# Nanobody substitutions against an Oceanobacillus helix-turn-helix protein

The target was a helix-turn-helix conjugative transposon-like domain-containing protein from Oceanobacillus.

Target sequence: MTKLIELTKRVQLDNDLDSLETILHLFEPKMKQSLLQTNYQEREDLLQELQIKTIDIIRNYDWTKGYTFWEYTEKIQSEFYSTYQEAN

Starting nanobody, numbered sequentially: QVQLVESGGGLVQAGGSLRLSCAASGFTSSTLLTRWYRQAPGKEREWVAAILSGSGATYYADSVKGRFTISRDNAKNTVYLQMNSLKPEDTAVYYCNVRTPSGPFELESYWGQGTQVTVSA

Backbone model:
């Protein structure tokens, strides 16, 4: 929890790629789970869009909202995944 | 493990171009960012550019923006650094780097051997 907040601040304040990479590795299992549920031919496109969205979440996270970092991220990714499947 | 091999370095006149390659092998499926660094004699290693394996997002140091382009060929598991409008201050050994998880918040680095780029006036 405290480590995630520290990493997120490094990304937001310093554009720190090392911190960004560390956070992205934490989300990798969830992204892979979504890929397995998706048409094989569309997996590369979905990975690309999930990663873009995850980076946007990291850059815009505001812990004064009523969600923990994980809850907020999962909510946004779930909403994106649902929209992606409807369009494709 | 992960192995990286840089190539494409050489001697070129100022204003010229070179394309560097970073060929990766081994356990590359858990790497997300591939980075280029460079080190001039007597100076600390400095970051140059990075590319993200999923989205293909690219990032550049201010000193190379507009002149260098990083790209990747997923089929060949190879990352490229196209260097245009080269200047004598770009002279350095260029290294590629990837990282893999070694713990929940920890990454382990892997480096190539480097390739020399020399830009003459």

All structures and binding outcomes here were predicted by computation, and none was measured.

## Round 1: p.Leu32Arg + p.Ser55Thr + p.Phe105Gln

Binder Leu32 packed against target Leu24 and His25, and Ser55 in CDR2 engaged target Gln48, Gln51 and Ile52. Phe105 in CDR3 lay against target Lys3, Leu4, Leu7, Thr22 and Leu26. The variant was predicted to bind less favorably than the starting design.

Arg32 only grazed target Glu21, Thr55 held only Gln51, and Gln105 kept Leu26 with a backbone hydrogen bond to Lys3. Lost hydrophobic packing was the likely cost.

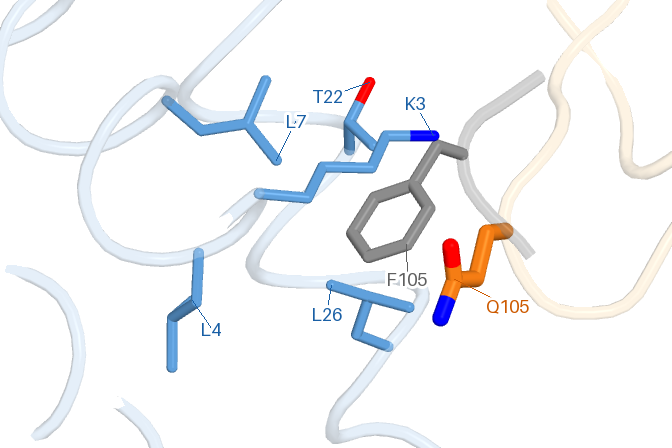
Substitution p.Phe105Gln beside target Lys3, Leu4, Leu7, Thr22 and Leu26, with the old side chain gray, the new orange and target residues blue. The close-ups each come from a single predicted structure, whose polar contacts are dashed; the text goes by what most predictions agree on, which may be fewer bonds.

## Round 2: p.Leu32Asn + p.Pro101Ile

Binder Leu32 in CDR1 and Pro101 in CDR3 both rested on target His25. Predicted binding was far weaker. No reliable pose emerged, though removing proline may have loosened CDR3.

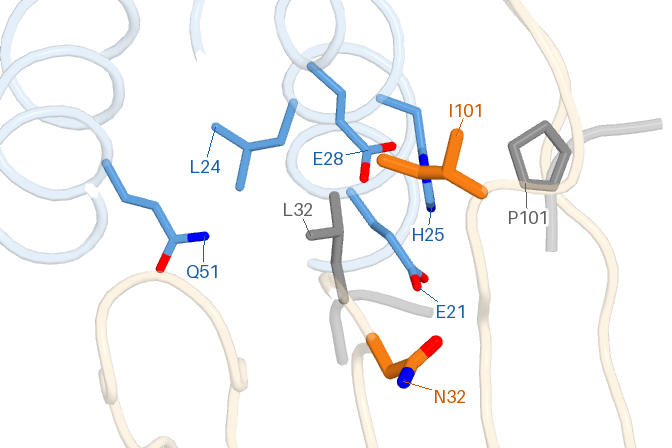
Substitutions p.Leu32Asn + p.Pro101Ile on the earlier pose, near target Leu24 and His25.

## Round 3: p.Ser55Asp + p.Tyr59Phe

Binder Ser55 hydrogen-bonded to target Gln48 and Gln51, while Tyr59 covered target Leu17. The variant was modelled as a severely compromised binder.

Phe59 kept Leu17, but Asp55 paired with target Arg59, and binder Trp47 and Leu52 lost their packing on target Leu17 and Leu24. The new charge may have pulled the nanobody askew.

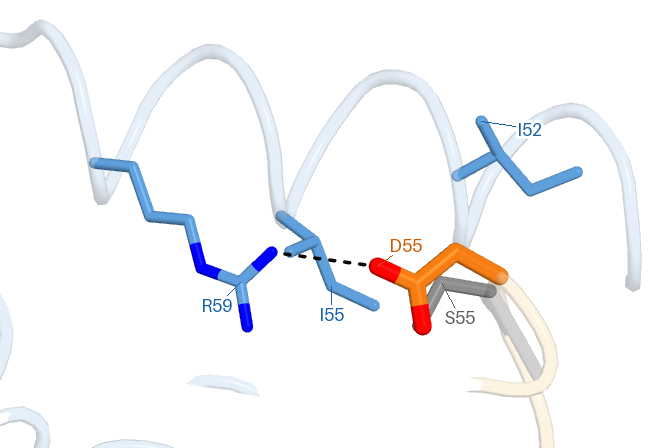
Substitution p.Ser55Asp near target Ile52, Ile55 and Arg59, with the old binder laid onto the new pose.

## Round 4: p.Ser30Asn + p.Leu107Ala

Binder Ser30 in CDR1 skimmed target His25 and Glu28, and Leu107 in CDR3 packed against target Glu21, Thr22 and His25. The variant was predicted to bind about as favorably as the running best, and was not kept.

Ala107 made no lasting contact. Asn30 gained a backbone hydrogen bond to target His25 and binder Arg99 a salt bridge to Glu21, perhaps compensating.

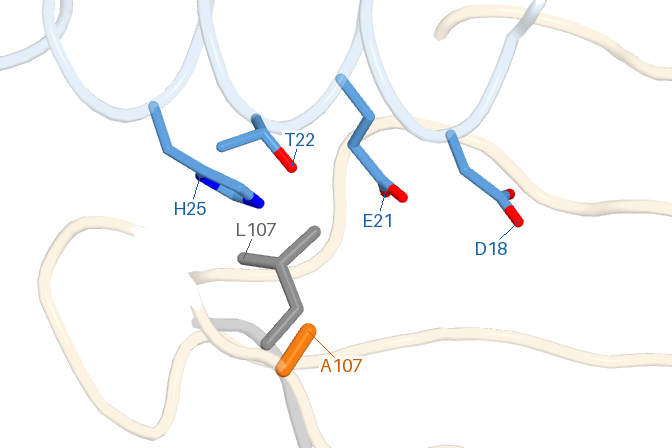
Substitution p.Leu107Ala beside target Glu21, Thr22 and His25.

## Round 5: p.Gly54Asn + p.Leu107Val

Binder Gly54 in CDR2 lay lightly against target Leu47, Gln48 and Gln51, and Leu107 against Glu21, Thr22 and His25. Computed binding was weaker.

Asn54 packed on target Leu47 and hydrogen-bonded to Gln51, while Val107 disengaged. Since Ala107 had been tolerated, I suspected the loop needed glycine's flexibility, but nothing isolated that.

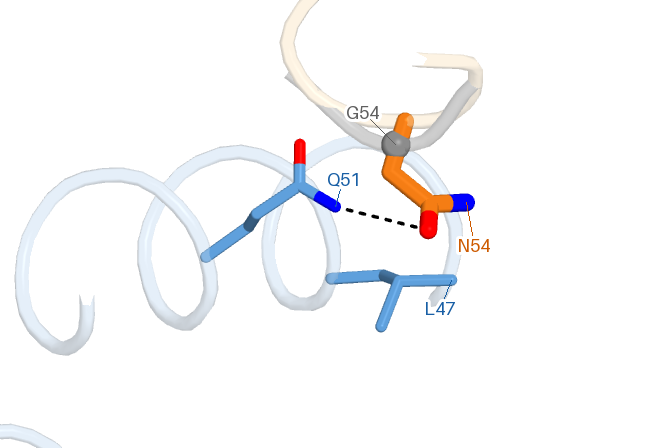
Substitution p.Gly54Asn beside target Leu47 and Gln51.

## Round 6: p.Ser30Val + p.Ser55Leu

Binder Ser30 scarcely reached the target, whereas Ser55 made hydrogen bonds to target Gln48 and Gln51. The variant behaved as an improved binder in the model and became the running best.

Val30 packed against target Lys32, Leu35 and Leu47, and Leu55 against Gln51 and Ile52. Binder Thr28, Val30 and Thr31 gained backbone hydrogen bonds to target Lys32 or Glu28, while Leu32 let go. Burying nonpolar surface probably helped, though the substitutions' shares could not be separated.

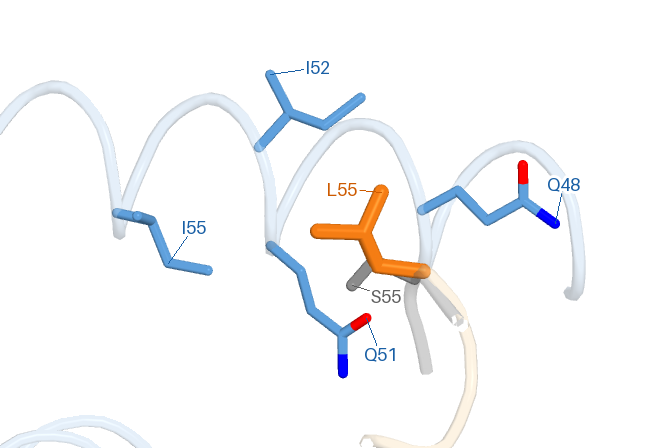
Substitution p.Ser55Leu beside target Gln48, Gln51, Ile52 and Ile55.

## Round 7: p.Leu52Glu + p.Leu55His + p.Phe105Asn

Binder Leu52 touched target Leu24 and Gln51, Leu55 touched Gln51 and Ile52, and Phe105 covered the patch around Leu4, Leu7 and Leu26. The variant was predicted to bind far less favorably than the running best.

It had no dependable pose. Each substitution put a polar group against partly greasy surface, probably a poor trade.

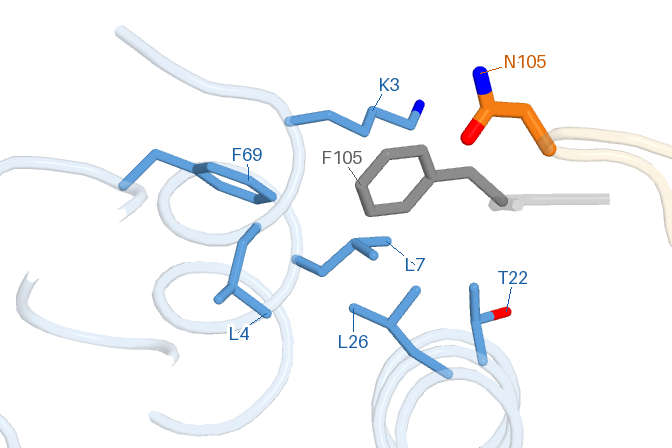
Substitution p.Phe105Asn on the earlier pose, beside target Leu4, Leu7 and Leu26.

## Round 8: p.Arg35Ser + p.Gly54Glu + p.Phe105Trp

Binder Arg35 in CDR1 formed salt bridges with target Asp18 and Glu21, Gly54 made a backbone hydrogen bond to Gln48, and Phe105 sat on the leucine patch. Predicted binding was much weaker.

The placement was uncertain. Lost charge pairing, a strained CDR2 or an oversized ring could each have contributed.

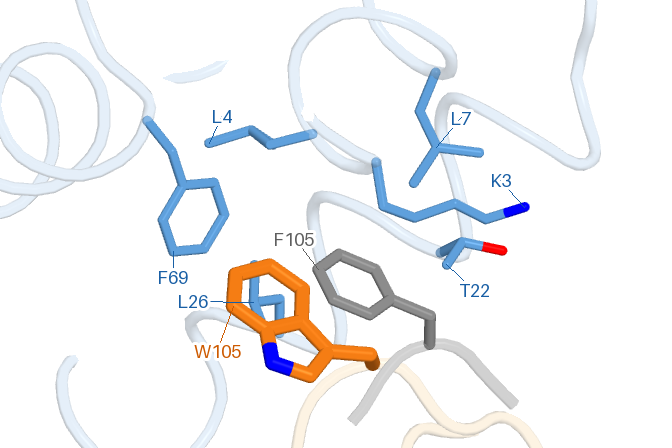
Substitution p.Phe105Trp on the earlier pose, beside target Leu4, Leu7 and Leu26.

## Round 9: p.Ser53Arg + p.Leu107Ser

Binder Ser53 in CDR2 made a backbone hydrogen bond to target Gln51, and Leu107 packed against Glu21, Thr22 and His25. The variant was modelled as roughly equivalent to the running best, which stood.

Arg53 kept that bond, packed on target Leu47 and formed a salt bridge with Glu44. Ser107 merely brushed His25, and binder Gly54 lost its bond to Gln48, so gains and losses may have cancelled.

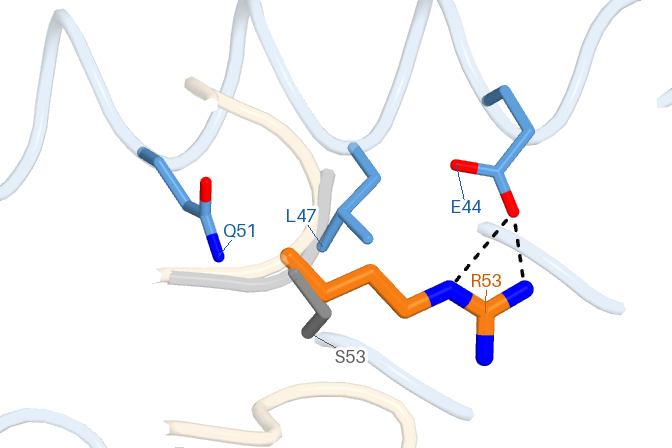
Substitution p.Ser53Arg beside target Glu44, Leu47 and Gln51.

## Round 10: p.Val30Ser + p.Thr31Lys

Binder Val30 nestled against target Lys32, Leu35 and Leu47, while Thr31 packed on Leu24 and hydrogen-bonded to His25 and Glu28. Simulations predicted that the variant would bind far less favorably.

Ser30 offered only a hydrogen bond to target Glu28, Lys31 found no stable partner, and binder Thr28 released target Lys32. This stretch of CDR1 had apparently lost its grip.

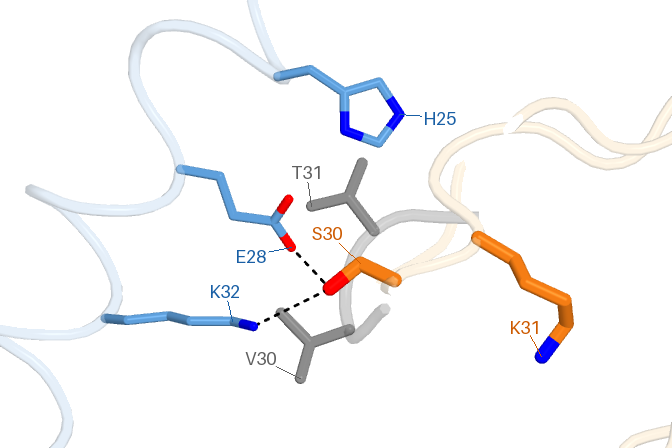
Substitutions p.Val30Ser + p.Thr31Lys near target His25, Glu28 and Lys32, with the old binder laid onto the new pose.

## Round 11: p.Ser29Asp + p.Leu33Asp

In CDR1, binder Ser29 grazed target His25 and Glu28, and Leu33 packed against Leu17 and Glu21. Computed binding was far weaker.

No trustworthy pose was found. Both new carboxylates would have faced target glutamates, making repulsion plausible.

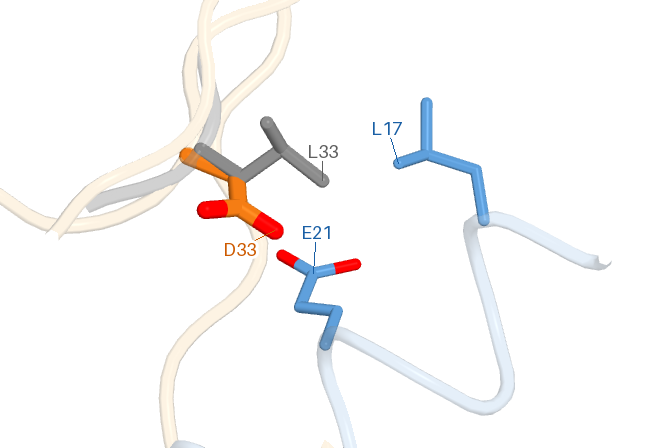
Substitution p.Leu33Asp on the earlier pose, beside target Leu17 and Glu21.

## Round 12: p.Ser29Tyr + p.Leu32Tyr + p.Leu107Glu

Binder Ser29 hardly touched the target, Leu32 had no persistent contact, and Leu107 lay on target Glu21, Thr22 and His25. The variant behaved as an improved binder in the model and was carried forward.

Tyr29 packed on target Glu28, Tyr32 brushed Glu21 and His25, and Glu107 hydrogen-bonded to Thr22 and His25. Binder Thr31 gained a hydrogen bond to target Gln51, and Trp47 packed on Leu17. Both the added ring packing and the polar pairing could have helped.

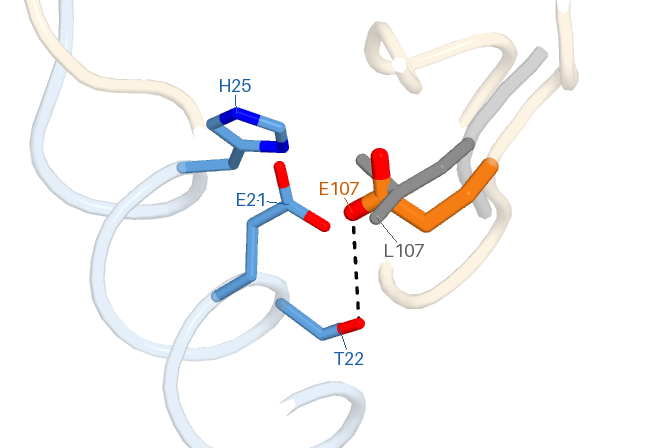
Substitution p.Leu107Glu beside target Glu21, Thr22 and His25.

## Round 13: p.Tyr32Trp + p.Gly54Tyr + p.Arg99Leu

Binder Tyr32 made only glancing contact, and Gly54 bonded to target Gln48. Arg99 in CDR3 formed salt bridges with target Asp18 and Glu21 and a hydrogen bond to Thr22. From the simulations, the variant was expected to bind much less favorably.

The pose was unresolved. Leucine could not have paired with those acids, and the larger rings may have crowded the interface.

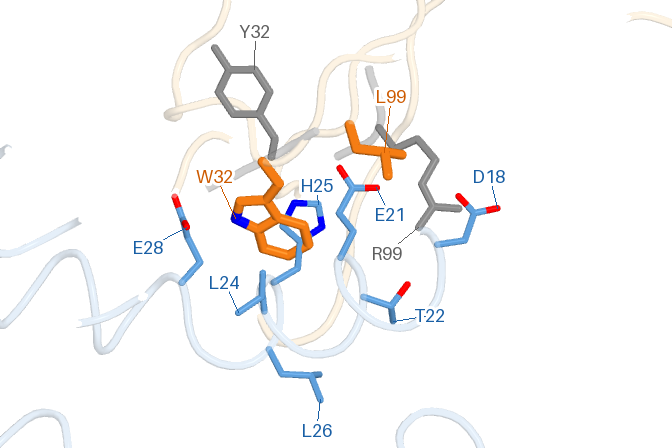
Substitutions p.Arg99Leu + p.Tyr32Trp on the earlier pose, near target Asp18, Glu21, Thr22 and His25.

## Round 14: p.Tyr29Lys + p.Leu33Ile + p.Leu55Ile

Binder Tyr29 lay on target Glu28, Leu33 on Leu17 and Glu21, and Leu55 on Gln51 and Ile52. Predicted binding was far weaker.

No convincing pose remained to explain this. Both leucine positions had made backbone hydrogen bonds, which isoleucine's branching might have disturbed.

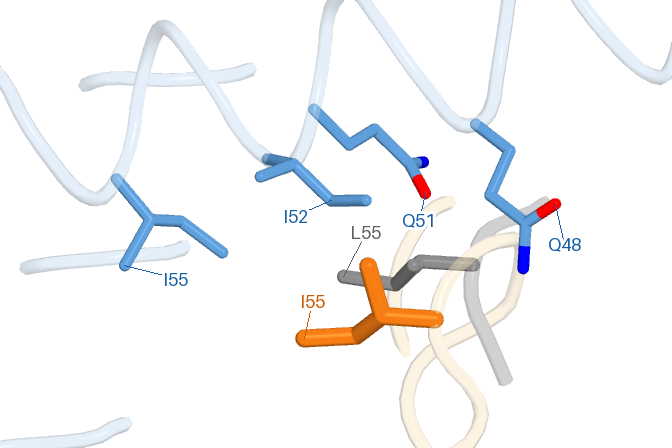
Substitution p.Leu55Ile beside target Gln48, Gln51, Ile52 and Ile55.

## Round 15: p.Tyr29Asp + p.Arg99Lys

Binder Tyr29 packed on target Glu28, and Arg99 linked target Asp18, Glu21 and Thr22. The variant was modelled as a badly compromised binder.

Asp29 barely reached Glu28, and Lys99 kept only the Asp18 salt bridge. Binder Thr31 also lost hydrogen bonds. Lysine probably could not reproduce arginine's spread of hydrogen-bond donors, and Asp29 may have repelled Glu28.

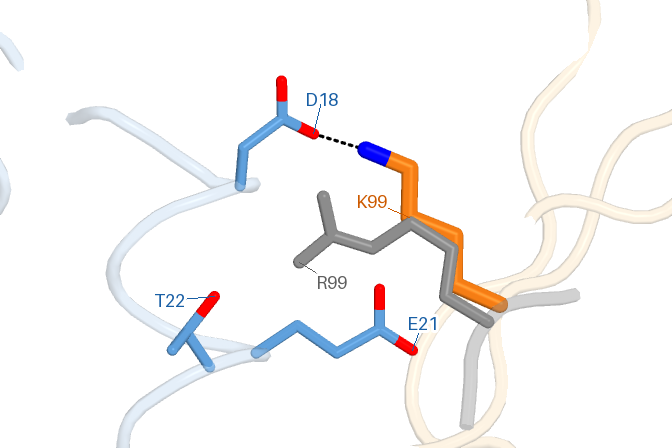
Substitution p.Arg99Lys beside target Asp18, Glu21 and Thr22.

## Round 16: p.Tyr59Asn + p.Phe105Lys + p.Glu107Ile

Binder Tyr59 covered target Leu17, Phe105 occupied the leucine patch, and Glu107 hydrogen-bonded to target Thr22 and His25. The variant was predicted to bind far less favorably.

It could not be placed reliably. Stripping both aromatic rings from the target's leucines seemed the likeliest cause, since position 107 had accepted varied side chains.

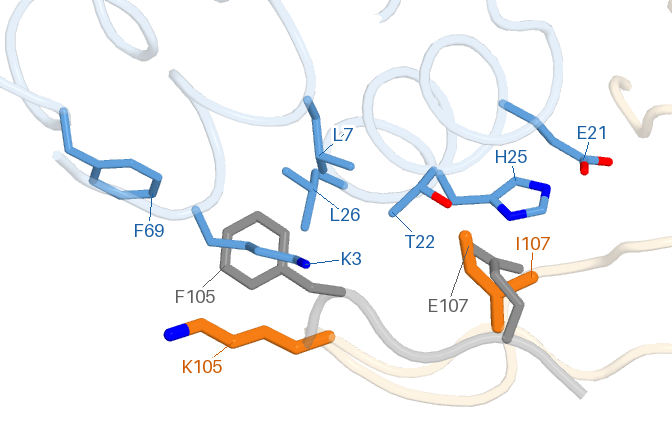
Substitutions p.Phe105Lys + p.Glu107Ile on the earlier pose, near target Leu7, Thr22, His25 and Leu26.

## Round 17: p.Val30Ser + p.Ser53Lys

Binder Val30 packed against target Lys32, Leu35 and Leu47, and Ser53 made a backbone hydrogen bond to Gln51. Computed binding was much weaker.

There was no credible pose. Arginine had been tolerated at position 53, and reverting to Ser30 had also accompanied a large predicted loss in round 10, so valine's removal was the stronger suspect.

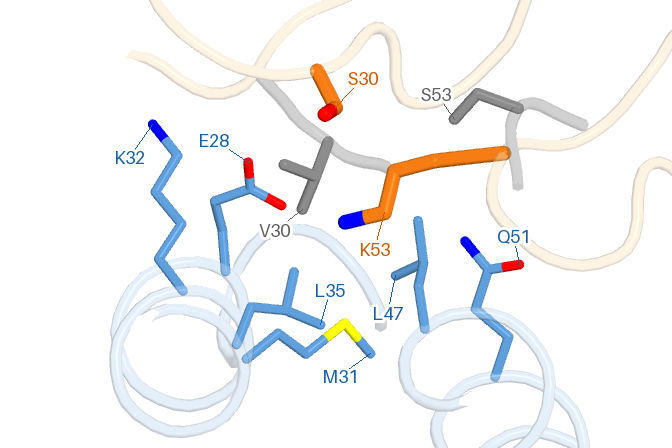
Substitutions p.Val30Ser + p.Ser53Lys on the earlier pose, near target Lys32, Leu35, Leu47 and Gln51.

## The final design

The best design came from round 12 and carried p.Ser29Tyr + p.Ser30Val + p.Leu32Tyr + p.Ser55Leu + p.Leu107Glu. It had a confidently modelled interface and was predicted to bind far better than the start.

Final sequence: QVQLVESGGGLVQAGGSLRLSCAASGFTYVTYLTRWYRQAPGKEREWVAAILSGLGATYYADSVKGRFTISRDNAKNTVYLQMNSLKPEDTAVYYCNVRTPSGPFEEESYWGQGTQVTVSA

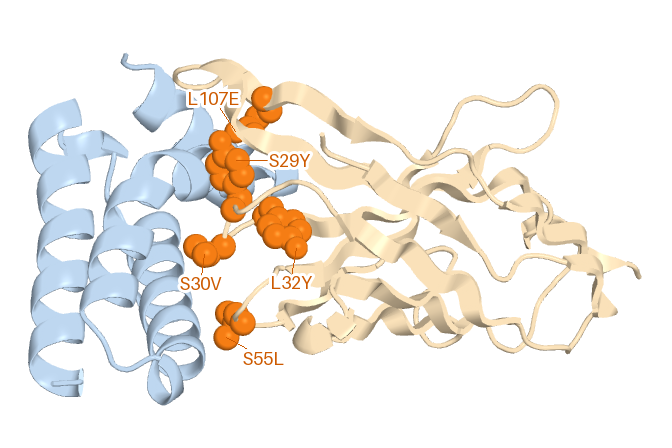
The final complex, with the target pale blue, the binder pale orange and side chains differing from the start as orange spheres.

## What the target wanted

The predictions favored nonpolar cover for the target's helical surface: binder Phe105 on Leu4, Leu7 and Leu26; Val30 on Leu35 and Leu47; Leu55 on Gln51 and Ile52; and Leu33, Trp47 and Tyr59 around Leu17. They also favored binder Arg35 and Arg99 against target Asp18 and Glu21, Thr31 bonding to His25, Glu28 and Gln51, and glycine at binder position 54. Binder position 107 was permissive, with the final glutamate pairing with target Thr22 and His25.

The models disfavored polar replacements at the hydrophobic anchors, aspartates in CDR1 facing target Glu21 or Glu28, and loss of either arginine, even to lysine at position 99. Because substitutions always came in groups, these preferences remained inferences.